# Mutating a minibinder against TssD

Our target is the type VI secretion system tube protein TssD from Microbacterium.

Target sequence: MALNSYARLTLNGTALTGDVSATEVGGLDVSSGYVEVRRLSFGAATARNADTGAAVGRRQYEPIRILKRLDASTPLLYRALVQNEVVAGEILIFDTDPSDGSTRHSFTVGLDGGAVAKIDSVIPDVWDPAVSTWIPYEEISFVFTHLTLVHVRSGNTLEDQLGGGA

Starting binder, our first reference: QDRERARRQAAFRFSFIKNRLQSQIRQIERGEGNKSDYKTMARYLMRRMQRLGEKYGEKFREEFKAWLREFEALMREFLALLKKQ

Modelled complex:
Amino acid sequence: MALNSYARLTLNGTALTGDVSATEVGGLDVSSGYVEVRRLSFGAATARNADTGAAVGRRQYEPIRILKRLDASTPLLYRALVQNEVVAGEILIFDTDPSDGSTRHSFTVGLDGGAVAKIDSVIPDVWDPAVSTWIPYEEISFVFTHLTLVHVRSGNTLEDQLGGGA
Amino acid sequence: QDRERARRQAAFRFSFIKNRLQSQIRQIERGEGNKSDYKTMARYLMRRMQRLGEKYGEKFREEFKAWLREFEALMREFLALLKKQ
Repeated sequence: MALNSYARLTLNGTALTGDVSATEVGGLDVSSGYVEVRRLSFGAATARNADTGAAVGRRQYEPIRILKRLDASTPLLYRALVQNEVVAGEILIFDTDPSDGSTRHSFTVGLDGGAVAKIDSVIPDVWDPAVSTWIPYEEISFVFTHLTLVHVRSGNTLEDQLGGGA
Repeated sequence: QDRERARRQAAFRFSFIKNRLQSQIRQIERGEGNKSDYKTMARYLMRRMQRLGEKYGEKFREEFKAWLREFEALMREFLALLKKQ
């Protein structure tokens, strides 16, 4: 079962707080300095020769995309897009421990040298019964120059600086 | 301005480490949580502190020295409680 994620970000070094529906998740106080994330996506690919499987270029990352409700963070995220503010911080991913059913911090996705690349905000059609009960929401796309991925339990970590080739 | 922004980002990342460690101490004192997960979180927070030092330790030397002392005091307290459990 998927759980909410929580983004702990700065915009030009200032902490970003959204409206979160919980005060504590997995022993972590999320009542201030967090944005509640309903869906998170990220990814990477390297183009490959179809015949040999060999790489034909550098890895390319997808933007980190978060789905969140419209909330107190919305105007600040739009300001960050408009003014090209620097985004940094991390998104904490939680899962359920199968041994005791507890919520635990399982993964971290960190970004640095980031920016808000795109915001798509939606107030659902109130006349359409399929979506009329949905809460207004938005998808934020973040780009970055540095990515960190950590699997908390194993400690397995990727640190990747973009543009730092060779 | 870039330097001041970077200082705020570094302090923000340290505050997560500190707050998480303080939360772990409170959980142990209340008799809550999974002891093996506490060991895992301790390793995770030590790695985070190490990365913080690698990225910002020279740039913000005095701030990082203070953060490191604070972290070490909290980690000693946490590990002592974990052993007693």

Nobody has measured binding here; every structure and outcome is a computed prediction.

1. We change Q to R at position 9, R to G at 13, Q to M at 27 and R to L at 47. This candidate is predicted to be a compromised binder. In the binder's first helix, R13 pairs with target E90 and D112 and hydrogen-bonds to target backbone. Glycine gives that up, and a new salt bridge from R9 to target D112 apparently cannot compensate.

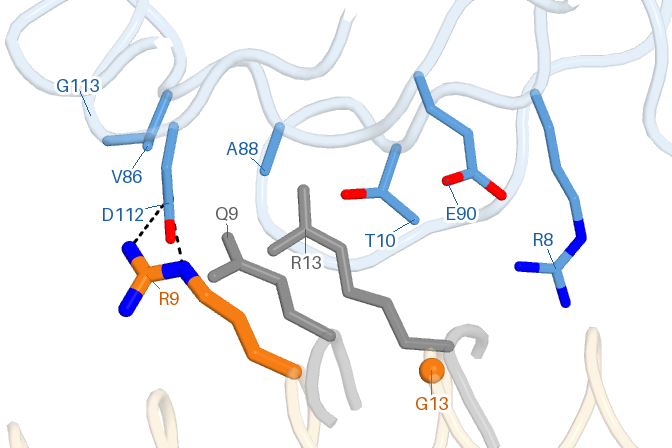
Mutations at binder positions 9 and 13 near target E90 and D112, with old side chains gray, new ones orange and target residues blue. Here and below, any dashes link polar atoms that lie close in one sampled model; the text follows the consensus of the predictions, so the two can differ.

2. We change R to K at position 8, F to V at 12, S to A at 23 and R to L at 47. What follows for predicted binding is severe impairment. Binder F12 spreads across target R8, L9, T10 and A15, whereas the smaller valine reaches only T10. The pose also shifts.

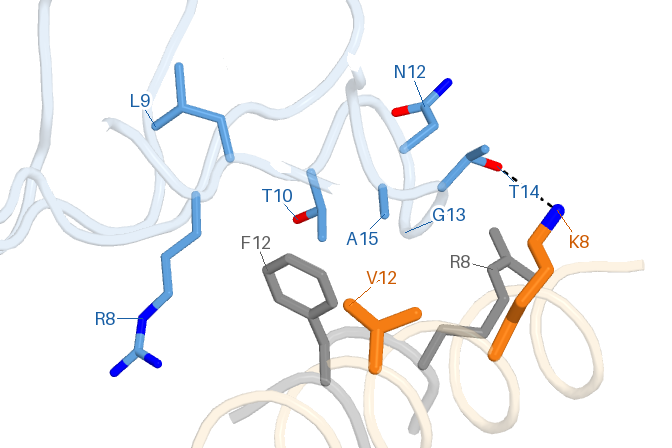
Mutations at binder positions 8 and 12, with target R8, T10 and T14.

3. Given R to T at position 5, R to Y at 8, F to E at 16 and R to L at 47, predicted binding drops sharply. Binder F16 rests on target R8, L28 and L92. Glutamate loses the leucines and sits near target E90, where like charges probably repel.

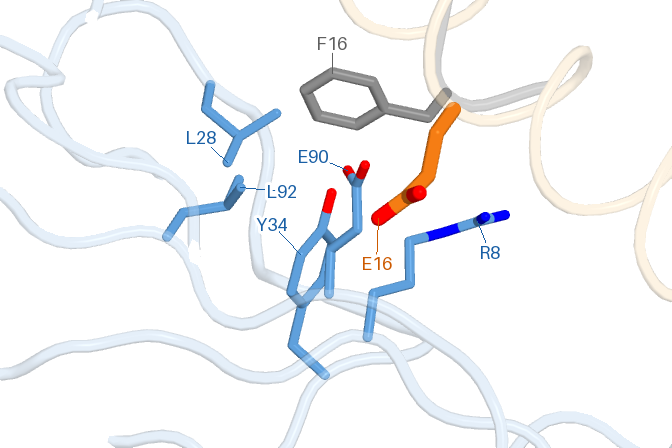
F to E at binder position 16, with target R8, L28 and E90.

4. With R to M at position 5, R to V at 8, R to W at 20 and S to M at 36, we get a badly compromised binder in the prediction. The first helix keeps some packing but loses hydrogen bonds, from position 8 to the backbone of target N12 and from 20 to that of G26 and G27.

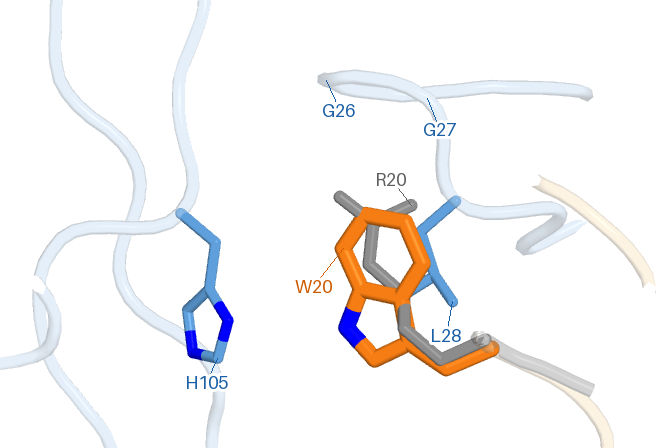
R to W at binder position 20, with target G26, G27 and L28.

5. We change Q to G at position 9, F to Y at 12, R to S at 43 and R to K at 47. The expected result is impairment. Tyrosine retains most of the ring's packing but loses the backbone hydrogen bond to target R8. Glycine leaves target A88 and may also loosen the helix.

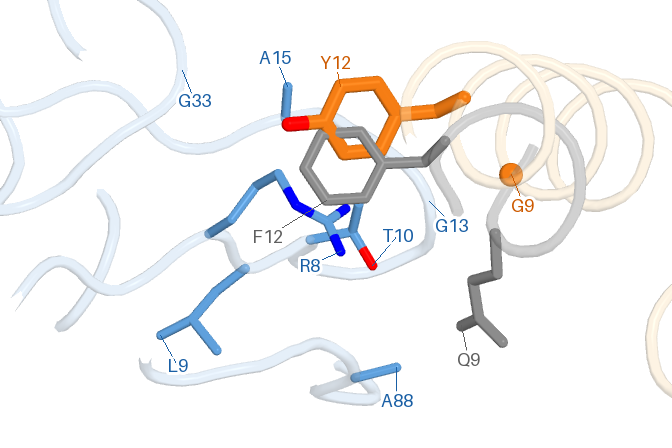
Mutations at binder positions 9 and 12, with target R8, T10 and A88.

6. Given R to H at position 5, R to K at 13, R to L at 20 and T to Q at 40, predicted binding falls steeply. No reliable placement emerges, so contacts cannot tell us why.

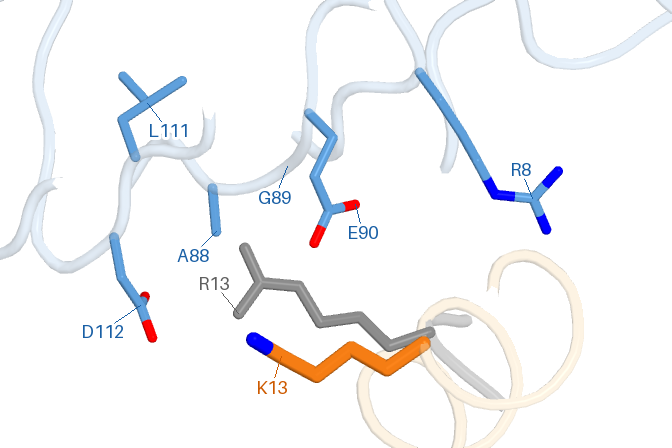
R to K at binder position 13, with target E90 and D112.

7. The candidate with R to Q at position 8, F to Y at 16, R to I at 48 and R to L at 51 is modelled as a weaker binder. Its second helix loses salt bridges from 48 to target E90 and from 51 to target E159. Hydrophobic side chains plausibly suit these acids less well.

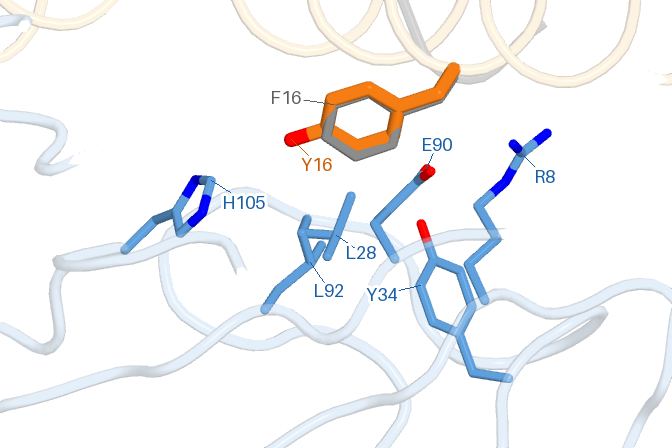
F to Y at binder position 16, with target R8, L28 and L92.

8. We change R to Y at position 5, R to K at 8, N to S at 34 and D to Y at 37. What follows for predicted binding is enhancement. In the second helix, D37 pairs with target R153 but lies near the like-charged target D97. Tyrosine removes that conflict, rests against target G26 and R104, and hydrogen-bonds to the backbone of G26 and H105. Binder Y5 meanwhile covers target N12 and G13. We cannot divide the credit, and all four mutations enter the new reference.

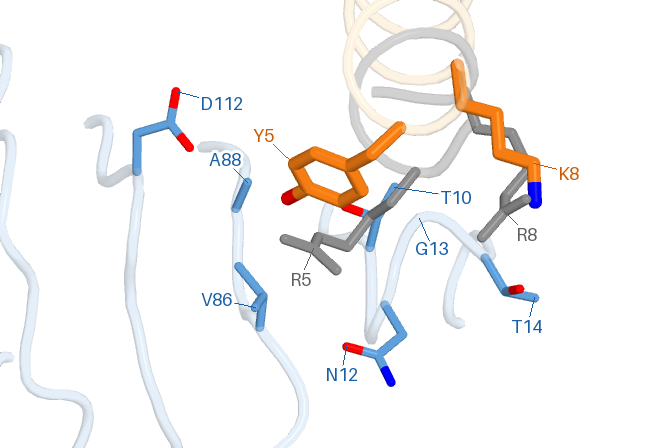
Mutations at binder positions 5 and 8, with target N12, G13 and V86.

9. Given F to L at position 12, R to K at 30, Y to H at 37 and R to Q at 47, expected binding drops sharply. L12 only grazes target T10, H37 finds no stable partner, and K30 loses arginine's salt bridge to target E24. The pose shifts, perhaps because two aromatic anchors weaken together.

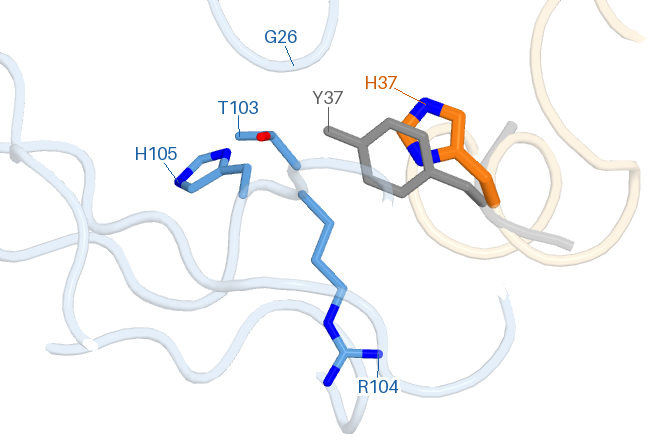
Y to H at binder position 37, with target G26, R104 and H105.

10. With K to R at position 8, F to M at 12, R to Q at 30 and R to L at 51, the candidate is predicted to bind far less well. Flexible methionine merely brushes target T10 and A15, where the flat ring lies snugly. Salt bridges to target E24 and E159 also disappear.

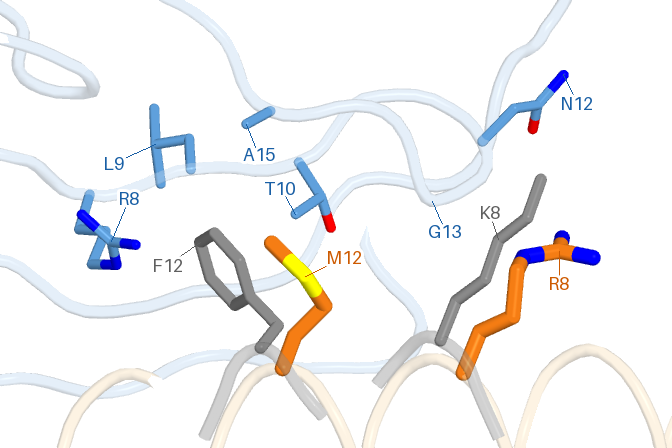
Mutations at binder positions 8 and 12, with target T10, G13 and A15.

11. We change R to D at position 20, S to G at 23, E to K at 32 and R to K at 48. The modelled effect is stronger binding. Position 20 trades target L28 and H105 for a salt bridge with target R8. In the binder's loop, K32 removes an acid from beside target E24. K48 keeps the bridge to target E90, though it approaches the positive target R8. The pose shifts, and binder R26 now pairs with target E24. Better charge matching is a plausible reason, and these mutations all join the reference.

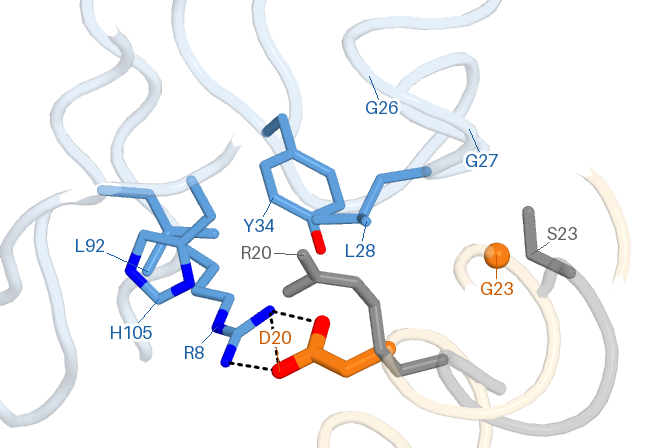
Mutations at binder positions 20 and 23, with target R8, G27 and L28.

12. Given F to S at position 16, N to E at 19, Q to L at 27 and R to Y at 47, predicted binding stays about level. L27 sits on target G26 and G27 just as glutamine does. S16 loses target Y34, but E19 hydrogen-bonds to it, and Y47 swaps its hydrogen bond from target G155 to E159. These trades may cancel, and we keep the reference.

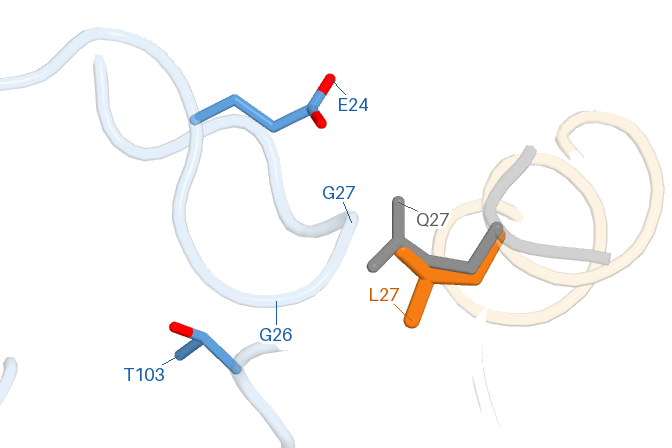
Q to L at binder position 27, with target G26 and G27.

13. The candidate with F to I at position 16, D to F at 20, K to N at 32 and Y to N at 37 is a much poorer binder in the prediction. F20 gains packing on target L28, L92 and H105 but forfeits the bridge to target R8. N37 keeps target R104 while losing H105 and R153.

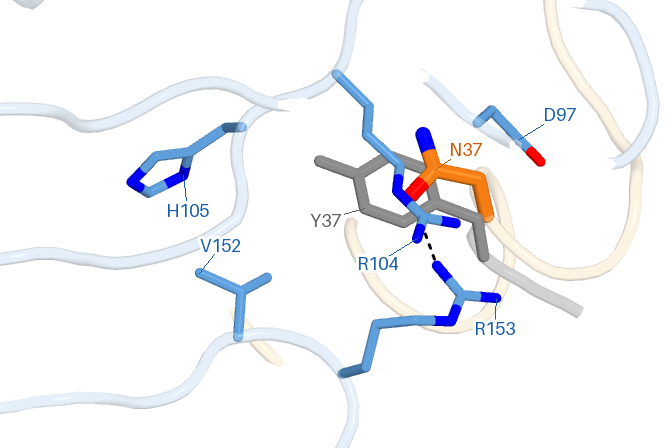
Y to N at binder position 37, with target R104, H105 and R153.

14. We change F to H at position 16, N to K at 19, G to L at 31 and Y to E at 44. Severe impairment is predicted, with no trustworthy pose. In the reference, Y44 lies on target H105, V150 and V152. A charge would probably suit that largely nonpolar patch poorly, but this is conjecture.

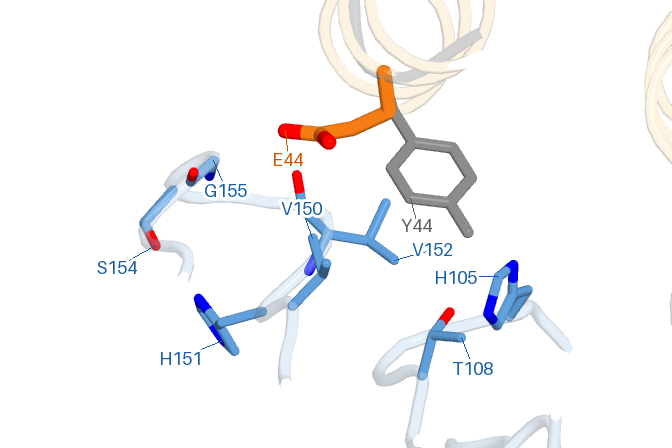
Y to E at binder position 44, laid onto the reference pose, with target H105, V150 and V152.

15. Given F to S at position 12, R to K at 13, G to A at 31 and G to F at 33, computed binding falls steeply. K13 preserves the bridge to target D112, but S12 scarcely reaches target T10. In the loop, F33 adds packing yet loses glycine's backbone hydrogen bonds to target D100 and S102.

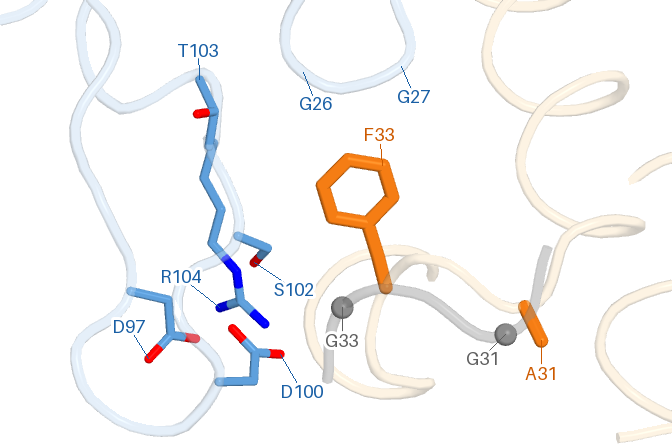
Mutations at binder positions 31 and 33, with target G26, D100 and S102.

16. With N to L at position 19, R to V at 26, Y to V at 37 and Y to F at 44, we expect a badly compromised binder. Lacking the hydroxyl, F44 cannot hydrogen-bond to target T108 and retains only V150. V37 holds only target R153, and V26 cannot pair with target E24.

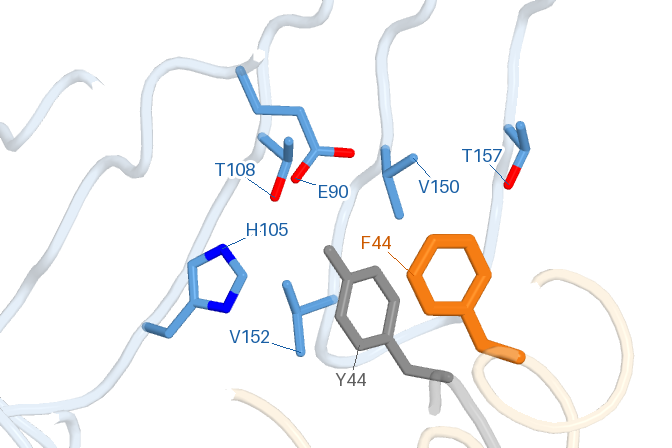
Y to F at binder position 44, with target H105, T108 and V150.

17. We change Y to L at position 5, R to L at 13, Y to K at 37 and R to M at 47. What follows for predicted binding is a large loss. K37 makes salt bridges to target D97 and D100 but abandons R104, H105 and R153, while L13 loses target D112. Complementary charge at 37 is apparently not enough to offset these losses.

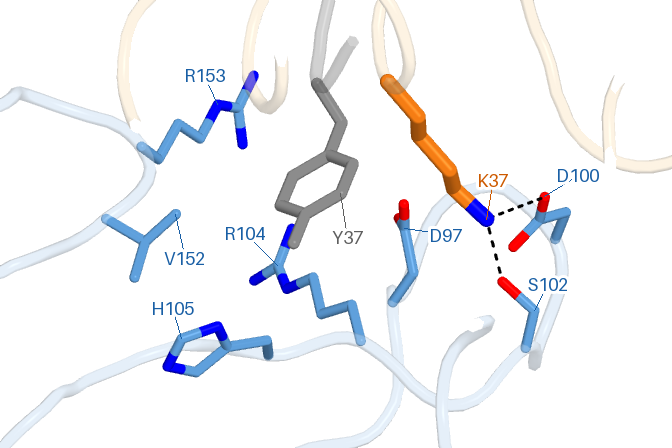
Y to K at binder position 37, with target D97, D100 and H105.

The best design overall is candidate 11, which also carries the mutations of candidate 8 and has a confidently predicted interface.

Final sequence: QDREYARKQAAFRFSFIKNDLQGQIRQIERGKGSKSYYKTMARYLMRKMQRLGEKYGEKFREEFKAWLREFEALMREFLALLKKQ

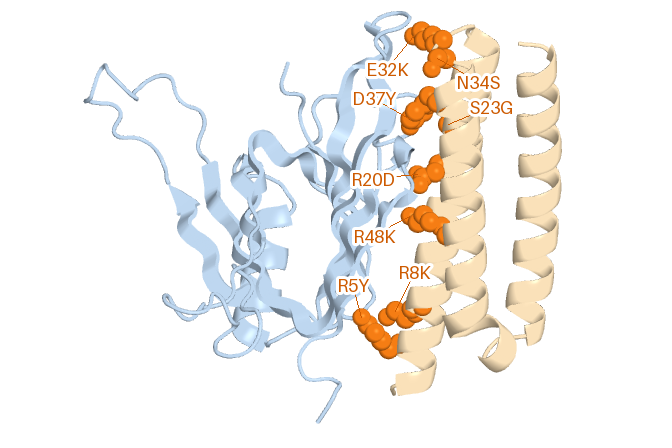
The final complex, with the target pale blue, the binder pale orange and side chains that differ from the start as orange spheres.

So what does this target want? Since mutations always come in groups, our answer is an inference. The predictions favor three aromatic anchors on the binder: F12 over target T10 and A15, Y37 against target R104 and H105, and Y44 on target V150 and V152 with its hydroxyl at T108. Every candidate that replaces one of them fares worse.

Around these, the predictions favor matched charges: an acid at binder position 20 for target R8, and basic side chains at 13 and 55 for target D112, 26 and 30 for E24, 48 for E90 and 51 for E159. Glycine at binder position 33 appears to suit the close backbone approach to target D100 and S102, while 16, 19, 27 and 47 tolerate some change.

The predictions argue against shrinking the anchors, placing acids beside the target's acids, and exchanging salt bridges for hydrophobic bulk.